The target is a bacteriocin immunity protein from Lactobacillus acetotolerans, or possibly one domain of it. The binding site is a mostly helical surface with adjoining loops, and the binder is a nanobody, numbered sequentially rather than by an antibody scheme. All structures and outcomes here are model predictions, so experiments might show something different.

Target sequence: MKKNTDKQLLNDINLALKDNINDKERAVLTDAKQRLEKKKYALRIRRDIELELRPMAVSGKLTKSVGKIYLKIINGEYNDGGIFSGMLNAPGNDMW

Starting nanobody: EVQLVESGGGLVQAGGSLRLSCVASGISLKGSILAWYRQPPGNERDWVATILGNLPFYADSVKGRFTVSRDNAKNTLYLQMNSLEPEDTATYYCWDFRERIWGQGTLVTVSS

Structure prediction before any mutation:
């Protein structure tokens, strides 16, 4: 794990896994947790979380704790926070 | 206090159009996911449309007829409803994903 924001993402995932979350949410977060613990590329991991959970976000079916992670991802709150991360997108200014 | 207030509902004949507004106060809508739901009389609340950043998504029953949009400067979510059908009769609610709050609703009645 290379960055404080990667540690924050892992911590938020660990807390969400303790909640009563649905099977899809659990599968996505468990995969992300394992990849973060193996110090895999966090930007790819965050993108994969977003892509897998987007249908549930759109339909309002994410649990509260997983939804908070999702919002932080789309708003760039797990990024380095540099100007580069804010240049690529509409609302939230995420690289994704 | 954080509030969402819908407006623009009313009585319209089939084939007509309405534009709904949802104005937020106490929070910024920027950076949230915003949605419209509707509750037909005697039924449960159904999803209608979501805007994720600037990407719109629609229920199959409204695709091509409804357009969701946002104006962050006015802190307002919109739903443009065209080619209205009697089945569109419902109370329409906006929903803010970040705050997990609903508006009070605005009634749309579509007559034959």
């Amino acid at each position: 794990m290379k960055k404080n924001t990667d540690k924050q993402l892992l911590n938020d995932i660990n807390l969400a896994l303790k909640d009563n979350i649905n099977d899809k949410e659990r599968a996505v977060l468990t995969d992300a947790k394992q990849r973060l613990e193996k110090k895999k590329y966090a930007l790819r991991i965050r993108r994969d979380i977003e892509l897998e959970l987007r249908p549930m976000a759109v339909s309002g079916k994410l649990t509260k704790s997983v939804g908070k992670i999702y919002l932080k991802i789309i708003n760039g709150e797990y990024n380095d926070g540099g100007i580069f991360s804010g240049m690529l997108n509409a609302p939230g200014n995420d690289m994704w | 206090e954080v509030q969402l207030v819908e407006s623009g509902g009313g009585l319209v004949q089939a084939g007509g159009s309405l534009r709904l507004s949802c104005v937020a106060s106490g929070i910024s809508l920027k950076g949230s996911i915003l949605a419209w739901y509707r509750q037909p009389p005697g039924n449960e609340r159904d999803w209608v449309a979501t805007i994720l950043g600037n990407l719109p998504f629609y229920a199959d029953s409204v695709k091509g007829r409804f357009t969701v949009s946002r104006d962050n400067a006015k802190n307002t979510l919109y739903l443009q409803m065209n080619s209205l059908e009697p089945e569109d009769t419902a109370t329409y609610y906006c929903w803010d994903f970040r705050e997990r709050i609903w508006g009070q609703g605005t009634l749309v009645t579509v007559s034959s």

At the start, the binder's I33, L52, F97 and R98 cover a largely hydrophobic patch around target Y70 and L71. Binder Y37, W47 and T50 hydrogen bond to the target backbone at V58 and S59, while W95 lies against target G60. Binder G31 bonds through its backbone to target N75, and R100 bonds to the backbone of target L62. Every swap below is in the binder, and each variant is built on and compared with the best design so far.

The first variant, F57P with F97V, comes out far behind in the prediction, and the model cannot place it reliably. In CDR2, F57 had rested against target R54 and V58, and in CDR3, F97 had covered target A57, L62, G67 and L71. Valine may be too short for that patch, and proline could distort the backbone, but the effects can't be separated.

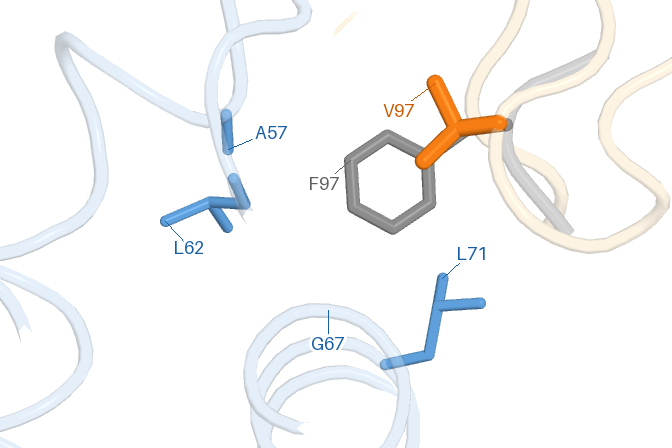
F97V near target A57, L62, G67 and L71, with the variant overlaid on the earlier pose, the old side chain gray, the new one orange and target residues blue. Each close-up shows one of several predicted models, with close polar atoms joined by dashes; the discussion ignores those that don't recur across predictions.

With K30F and G53Q, predicted binding is stronger. Position 30 in CDR1 has no consistent contact as either residue. In CDR2, G53 only grazed target P91, whereas Q53 lies against I74 and hydrogen bonds to N75 and the backbones of I74 and N89. The glutamine's amide looks like the more likely contributor, though it isn't tested alone. Both swaps are kept.

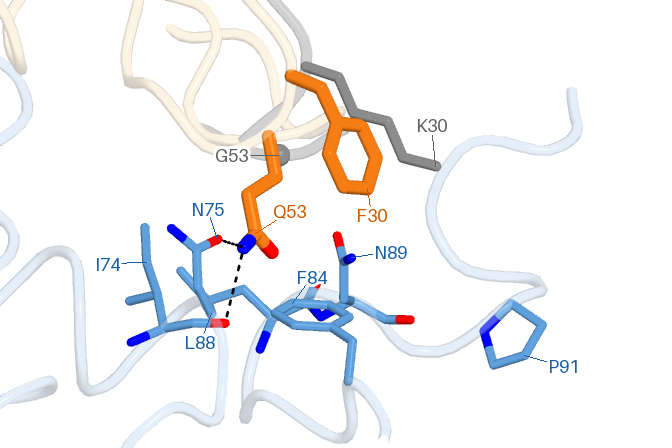
G53Q and K30F, with target I74, N75, F84, L88, N89 and P91.

Combining S32I and R100D makes the nanobody far less likely to bind, by the model. In CDR1, S32 had brushed target L71, and I32 meets N75 instead. D100 forms a salt bridge with target K64 but gives up arginine's bond to the L62 backbone. Binder W47 gains contact with target S59, but G31's bond to target N75, Q53's bond to target I74 and F97's contact with target A57 disappear. An attractive charge pair apparently can't make up for the wider disruption.

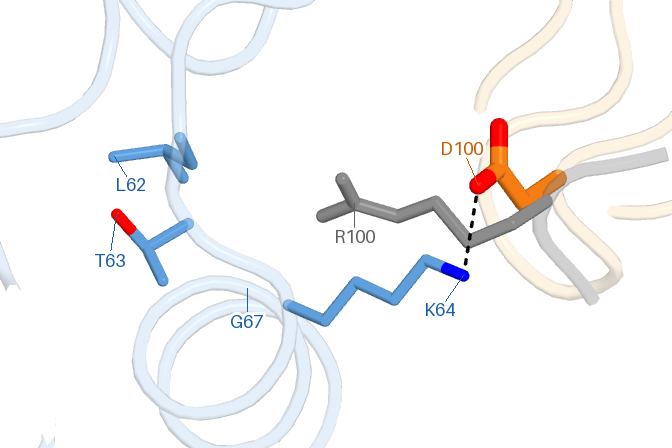
R100D beside target L62, T63, K64 and G67.

Q53G plus P56L lands far behind in the prediction, with no dependable pose. Glycine removes the side chain that bonded to target I74, N75 and N89. Still, the starting design docked with G53, so P56L may matter too. P56 had no regular target contact, but its rigid ring could help shape CDR2.

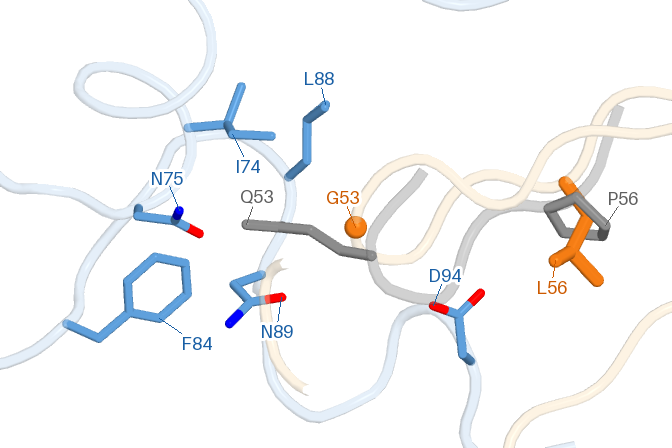
Q53G and P56L overlaid on the earlier pose, with target I74, N75, F84, L88, N89 and D94.

For I33V with T50E, predicted binding is much weaker, and the docking is uncertain. I33 in CDR1 had touched target Y70, L71 and I74, and valine trims it by one carbon. T50 in CDR2 had nestled against target V58 and bonded to its backbone. Glutamate is the more drastic change, plausibly crowding that spot and burying a charge beside a backbone carbonyl.

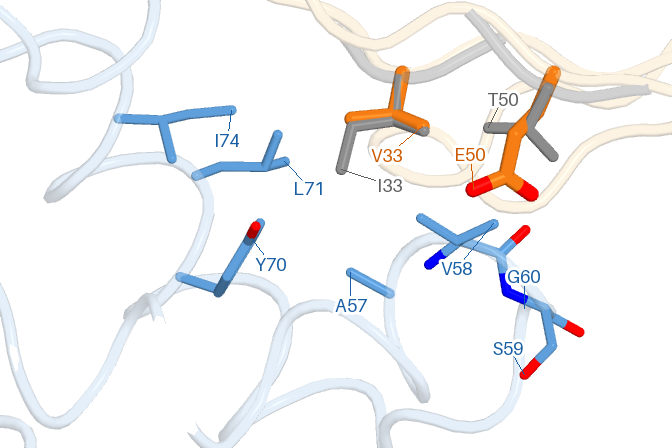
I33V and T50E overlaid on the earlier pose, with target A57, V58, S59, G60, Y70, L71 and I74.

The variant carrying L52F and P56D also falls far behind in the prediction and finds no clear placement. L52 in CDR2 had leaned on target Y70, where a rigid phenyl ring may fit poorly. P56 again had no direct contact to lose, so any cost there might come through loop shape or the added charge.

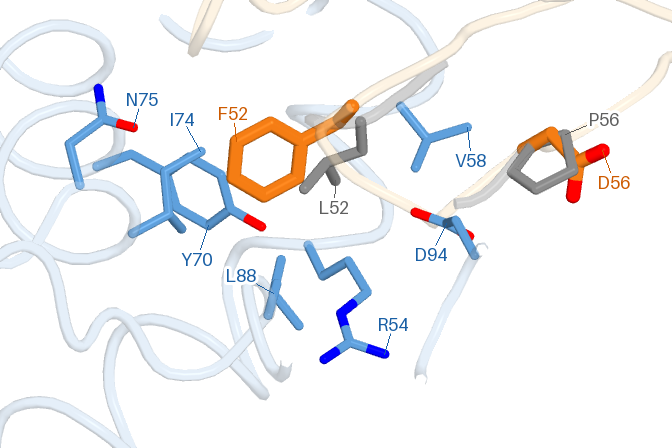
L52F and P56D overlaid on the earlier pose, with target R54, V58, Y70, I74, N75, L88 and D94.

F57Y together with F97M comes out ahead in the prediction. Y57 keeps the ring contact with target V58. M97 touches target L62 and G67, while phenylalanine had also reached A57 and L71. The contacts alone don't explain the gain, although a long, flexible hydrophobic chain may settle more comfortably over the small G67. Both swaps carry forward.

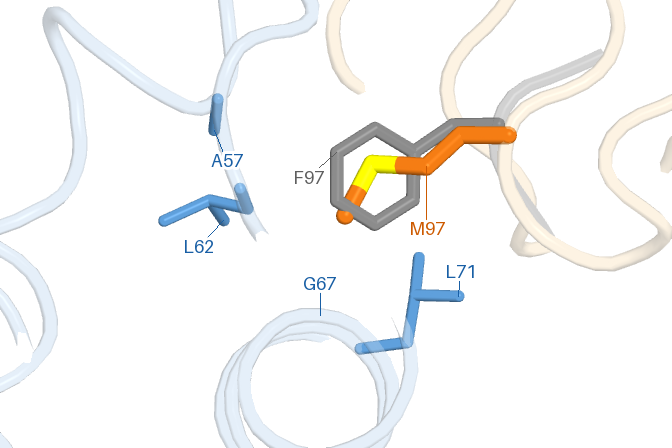
F97M among target A57, L62, G67 and L71.

Swapping in L52Y and Q53Y leaves predicted binding far weaker. Where L52 touched only target Y70, Y52 also reaches R54, V58 and I74, and hydrogen bonds to target E50 and Y70. Y53 keeps the contact and backbone bond that Q53 makes with target I74 in the best design so far. These richer contacts don't account for the drop, though neighboring bulky rings might strain CDR2.

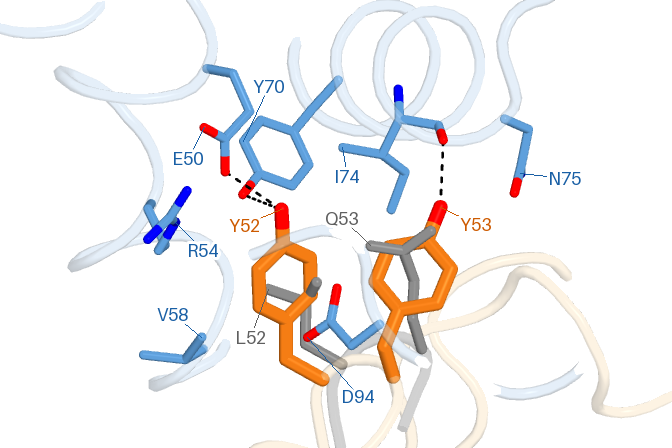
L52Y and Q53Y, with target E50, R54, V58, Y70, I74, N75 and D94.

With L55F and R100G, the model rates the nanobody less likely to bind. In CDR2, F55 picks up target P91 where leucine had no lasting contact. R100, however, had bonded to the backbones of target L62 and T63 and lain along K64, and glycine does none of this. Binder Q53 also stops nestling against target I74. Losing the long side chain at 100 may outweigh the new ring contact.

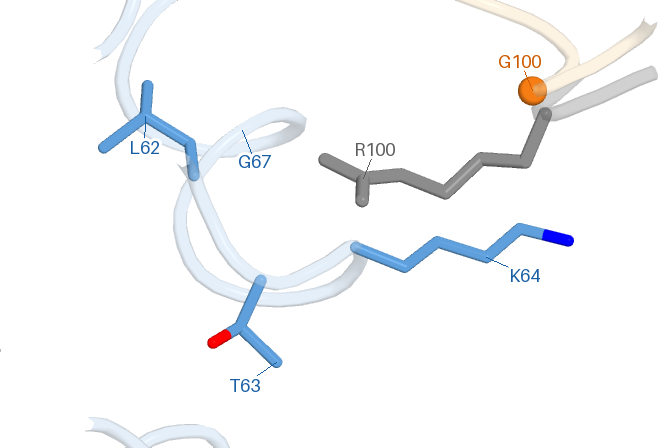
R100G next to target L62, T63, K64 and G67.

Y57F and M97R put the design far behind in the prediction, and it docks differently. Residue 57 leaves target V58 for K64, G67, K68 and L71. Residue 97 leaves target L62 and G67 for I74, forming a salt bridge with E50 but sitting near the like charge of R54. Since F57 suited the original pose in earlier designs, the likelier problem is putting a charge on the hydrophobic patch under 97.

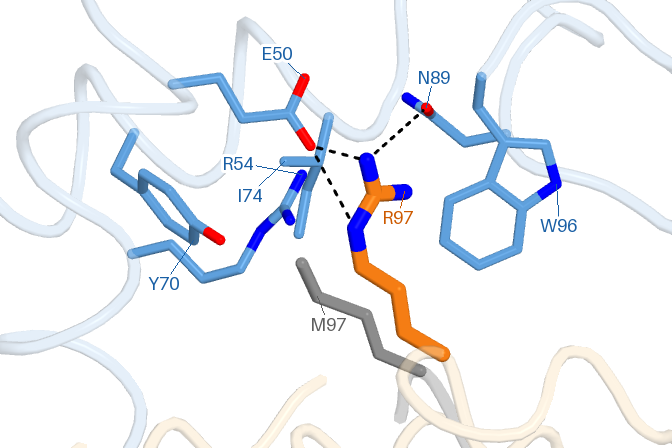
M97R with the old binder overlaid on the new pose, showing target E50, R54, Y70, I74, N89 and W96.

The pair I33V and L52I is more likely to bind, by the model. V33 keeps target Y70 but lets go of L71 and I74, I52 touches Y70 just as leucine did, and binder Q53 loses its close fit against target I74. The contacts offer no obvious reason for the gain, though compact, beta-branched residues may seat better around Y70. Valine is evidently acceptable at 33, which points to T50E as the trouble in that earlier pairing. Both swaps are retained.

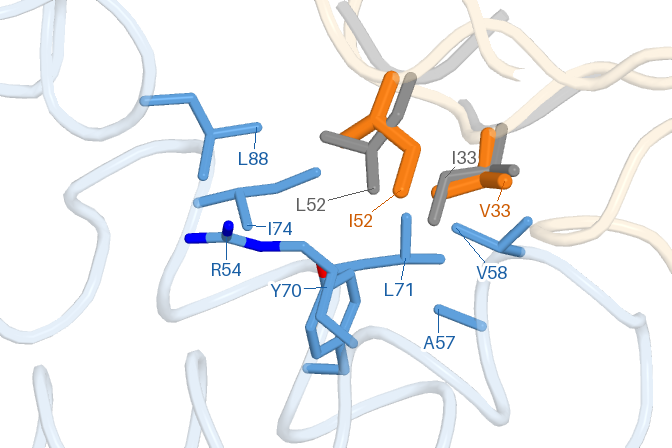
L52I and I33V, with target R54, A57, V58, Y70, L71, I74 and L88.

L55M with R98K leaves predicted binding about the same. In the best design so far, L55 touches target L88 and N89, and methionine drops those contacts. In CDR3, K98 rests against target L71 as arginine did, presumably using its hydrocarbon stem. The loop contacts at 55 seem dispensable, and neither swap is adopted.

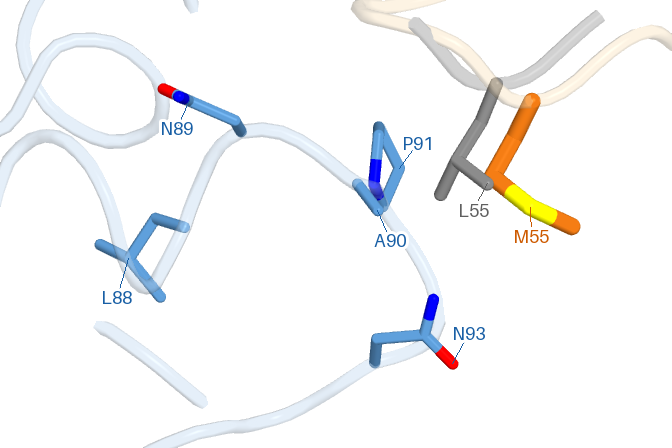
L55M near target L88, N89, A90, P91 and N93.

Predicted binding is far weaker for F30L with T50K, which the model cannot dock with any certainty. By now F30 touches target F84, so leucine removes an aromatic pairing. Lysine replaces the threonine that fitted against target V58 and bonded to its backbone. With both charges faring poorly at 50, size or burial seems more relevant than sign.

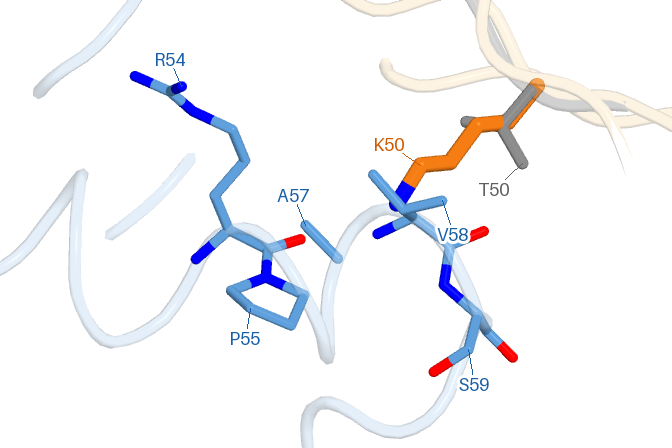
T50K overlaid on the earlier pose, with target R54, P55, A57, V58 and S59.

I52Y and R98N together finish far behind in the prediction, without a trustworthy pose. I52 had sat against target Y70, and R98 against target L71, which the short, polar asparagine may not cover. Every aromatic tried at 52 accompanies a large drop, suggesting a poor fit for rings, although each comes with another swap.

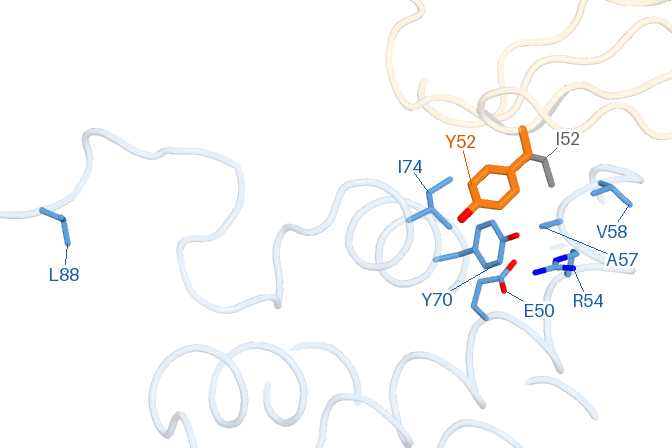
I52Y with target E50, R54, A57, V58, Y70, I74 and L88.

A variant with T50F and W95F is much less likely to bind, by the model, and its placement is unresolved. F50 has no hydroxyl to offer the backbone of target V58 and adds considerable bulk. F95 shrinks the CDR3 ring that lay over target G60. Either could hurt, but an uncharged replacement faring badly too suggests that 50 needs to stay small.

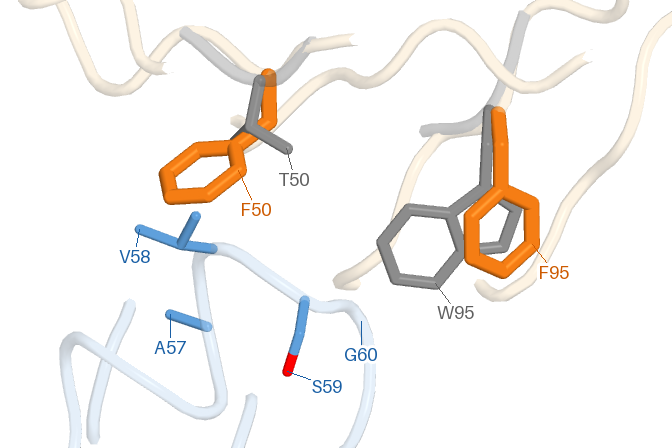
T50F and W95F overlaid on the earlier pose, with target A57, V58, S59 and G60.

S32N plus R100M comes out roughly level in the prediction. N32 skims target L71 as serine did. M100 loses the bonds to the target's L62 and T63 backbones but still lies along K64. Meanwhile binder V33 gains target L71, M97 gains target A57, and E99 forms a salt bridge with target K64, which may compensate. Set beside aspartate and glycine, this suggests that length at 100 matters more than positive charge. Neither swap is kept.

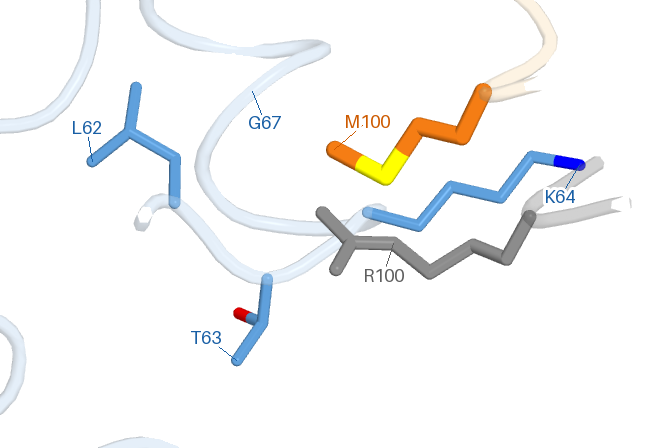
R100M alongside target L62, T63, K64 and G67.

The best design overall carries K30F, I33V, L52I, G53Q, F57Y and F97M. It comes out far ahead of the start in the prediction, with a confidently modelled interface.

Final nanobody: EVQLVESGGGLVQAGGSLRLSCVASGISLFGSVLAWYRQPPGNERDWVATIIQNLPYYADSVKGRFTVSRDNAKNTLYLQMNSLEPEDTATYYCWDMRERIWGQGTLVTVSS

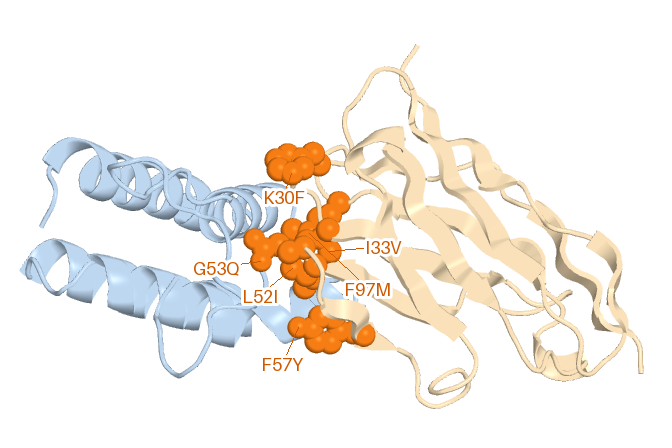
The whole final complex, with the target pale blue, the binder pale orange and the side chains that differ from the start as orange spheres.

Because the swaps come in pairs, preferences at single positions are inferences. Around target V58, S59 and G60, the predictions favor keeping binder Y37, W47 and W95, a small hydrogen-bonding threonine at 50, and an aromatic ring at 57. Against target Y70, they favor compact aliphatic residues, V33 and I52. Across target L62, G67, Y70 and L71, they favor a flexible hydrophobic M97, with arginine or lysine at 98 beside L71.

At the edges, the favored arrangement has binder Q53 bonding to the target's I74 backbone, G31 bonding to target N75, F30 meeting target F84, and a long side chain at 100 along target K64. The predictions argue against bulk or charge at 50, aromatics at 52, replacing P56, valine or arginine at 97, and short residues at 100. They favor a snug fit in the established pose over added rings or salt bridges that disturb it.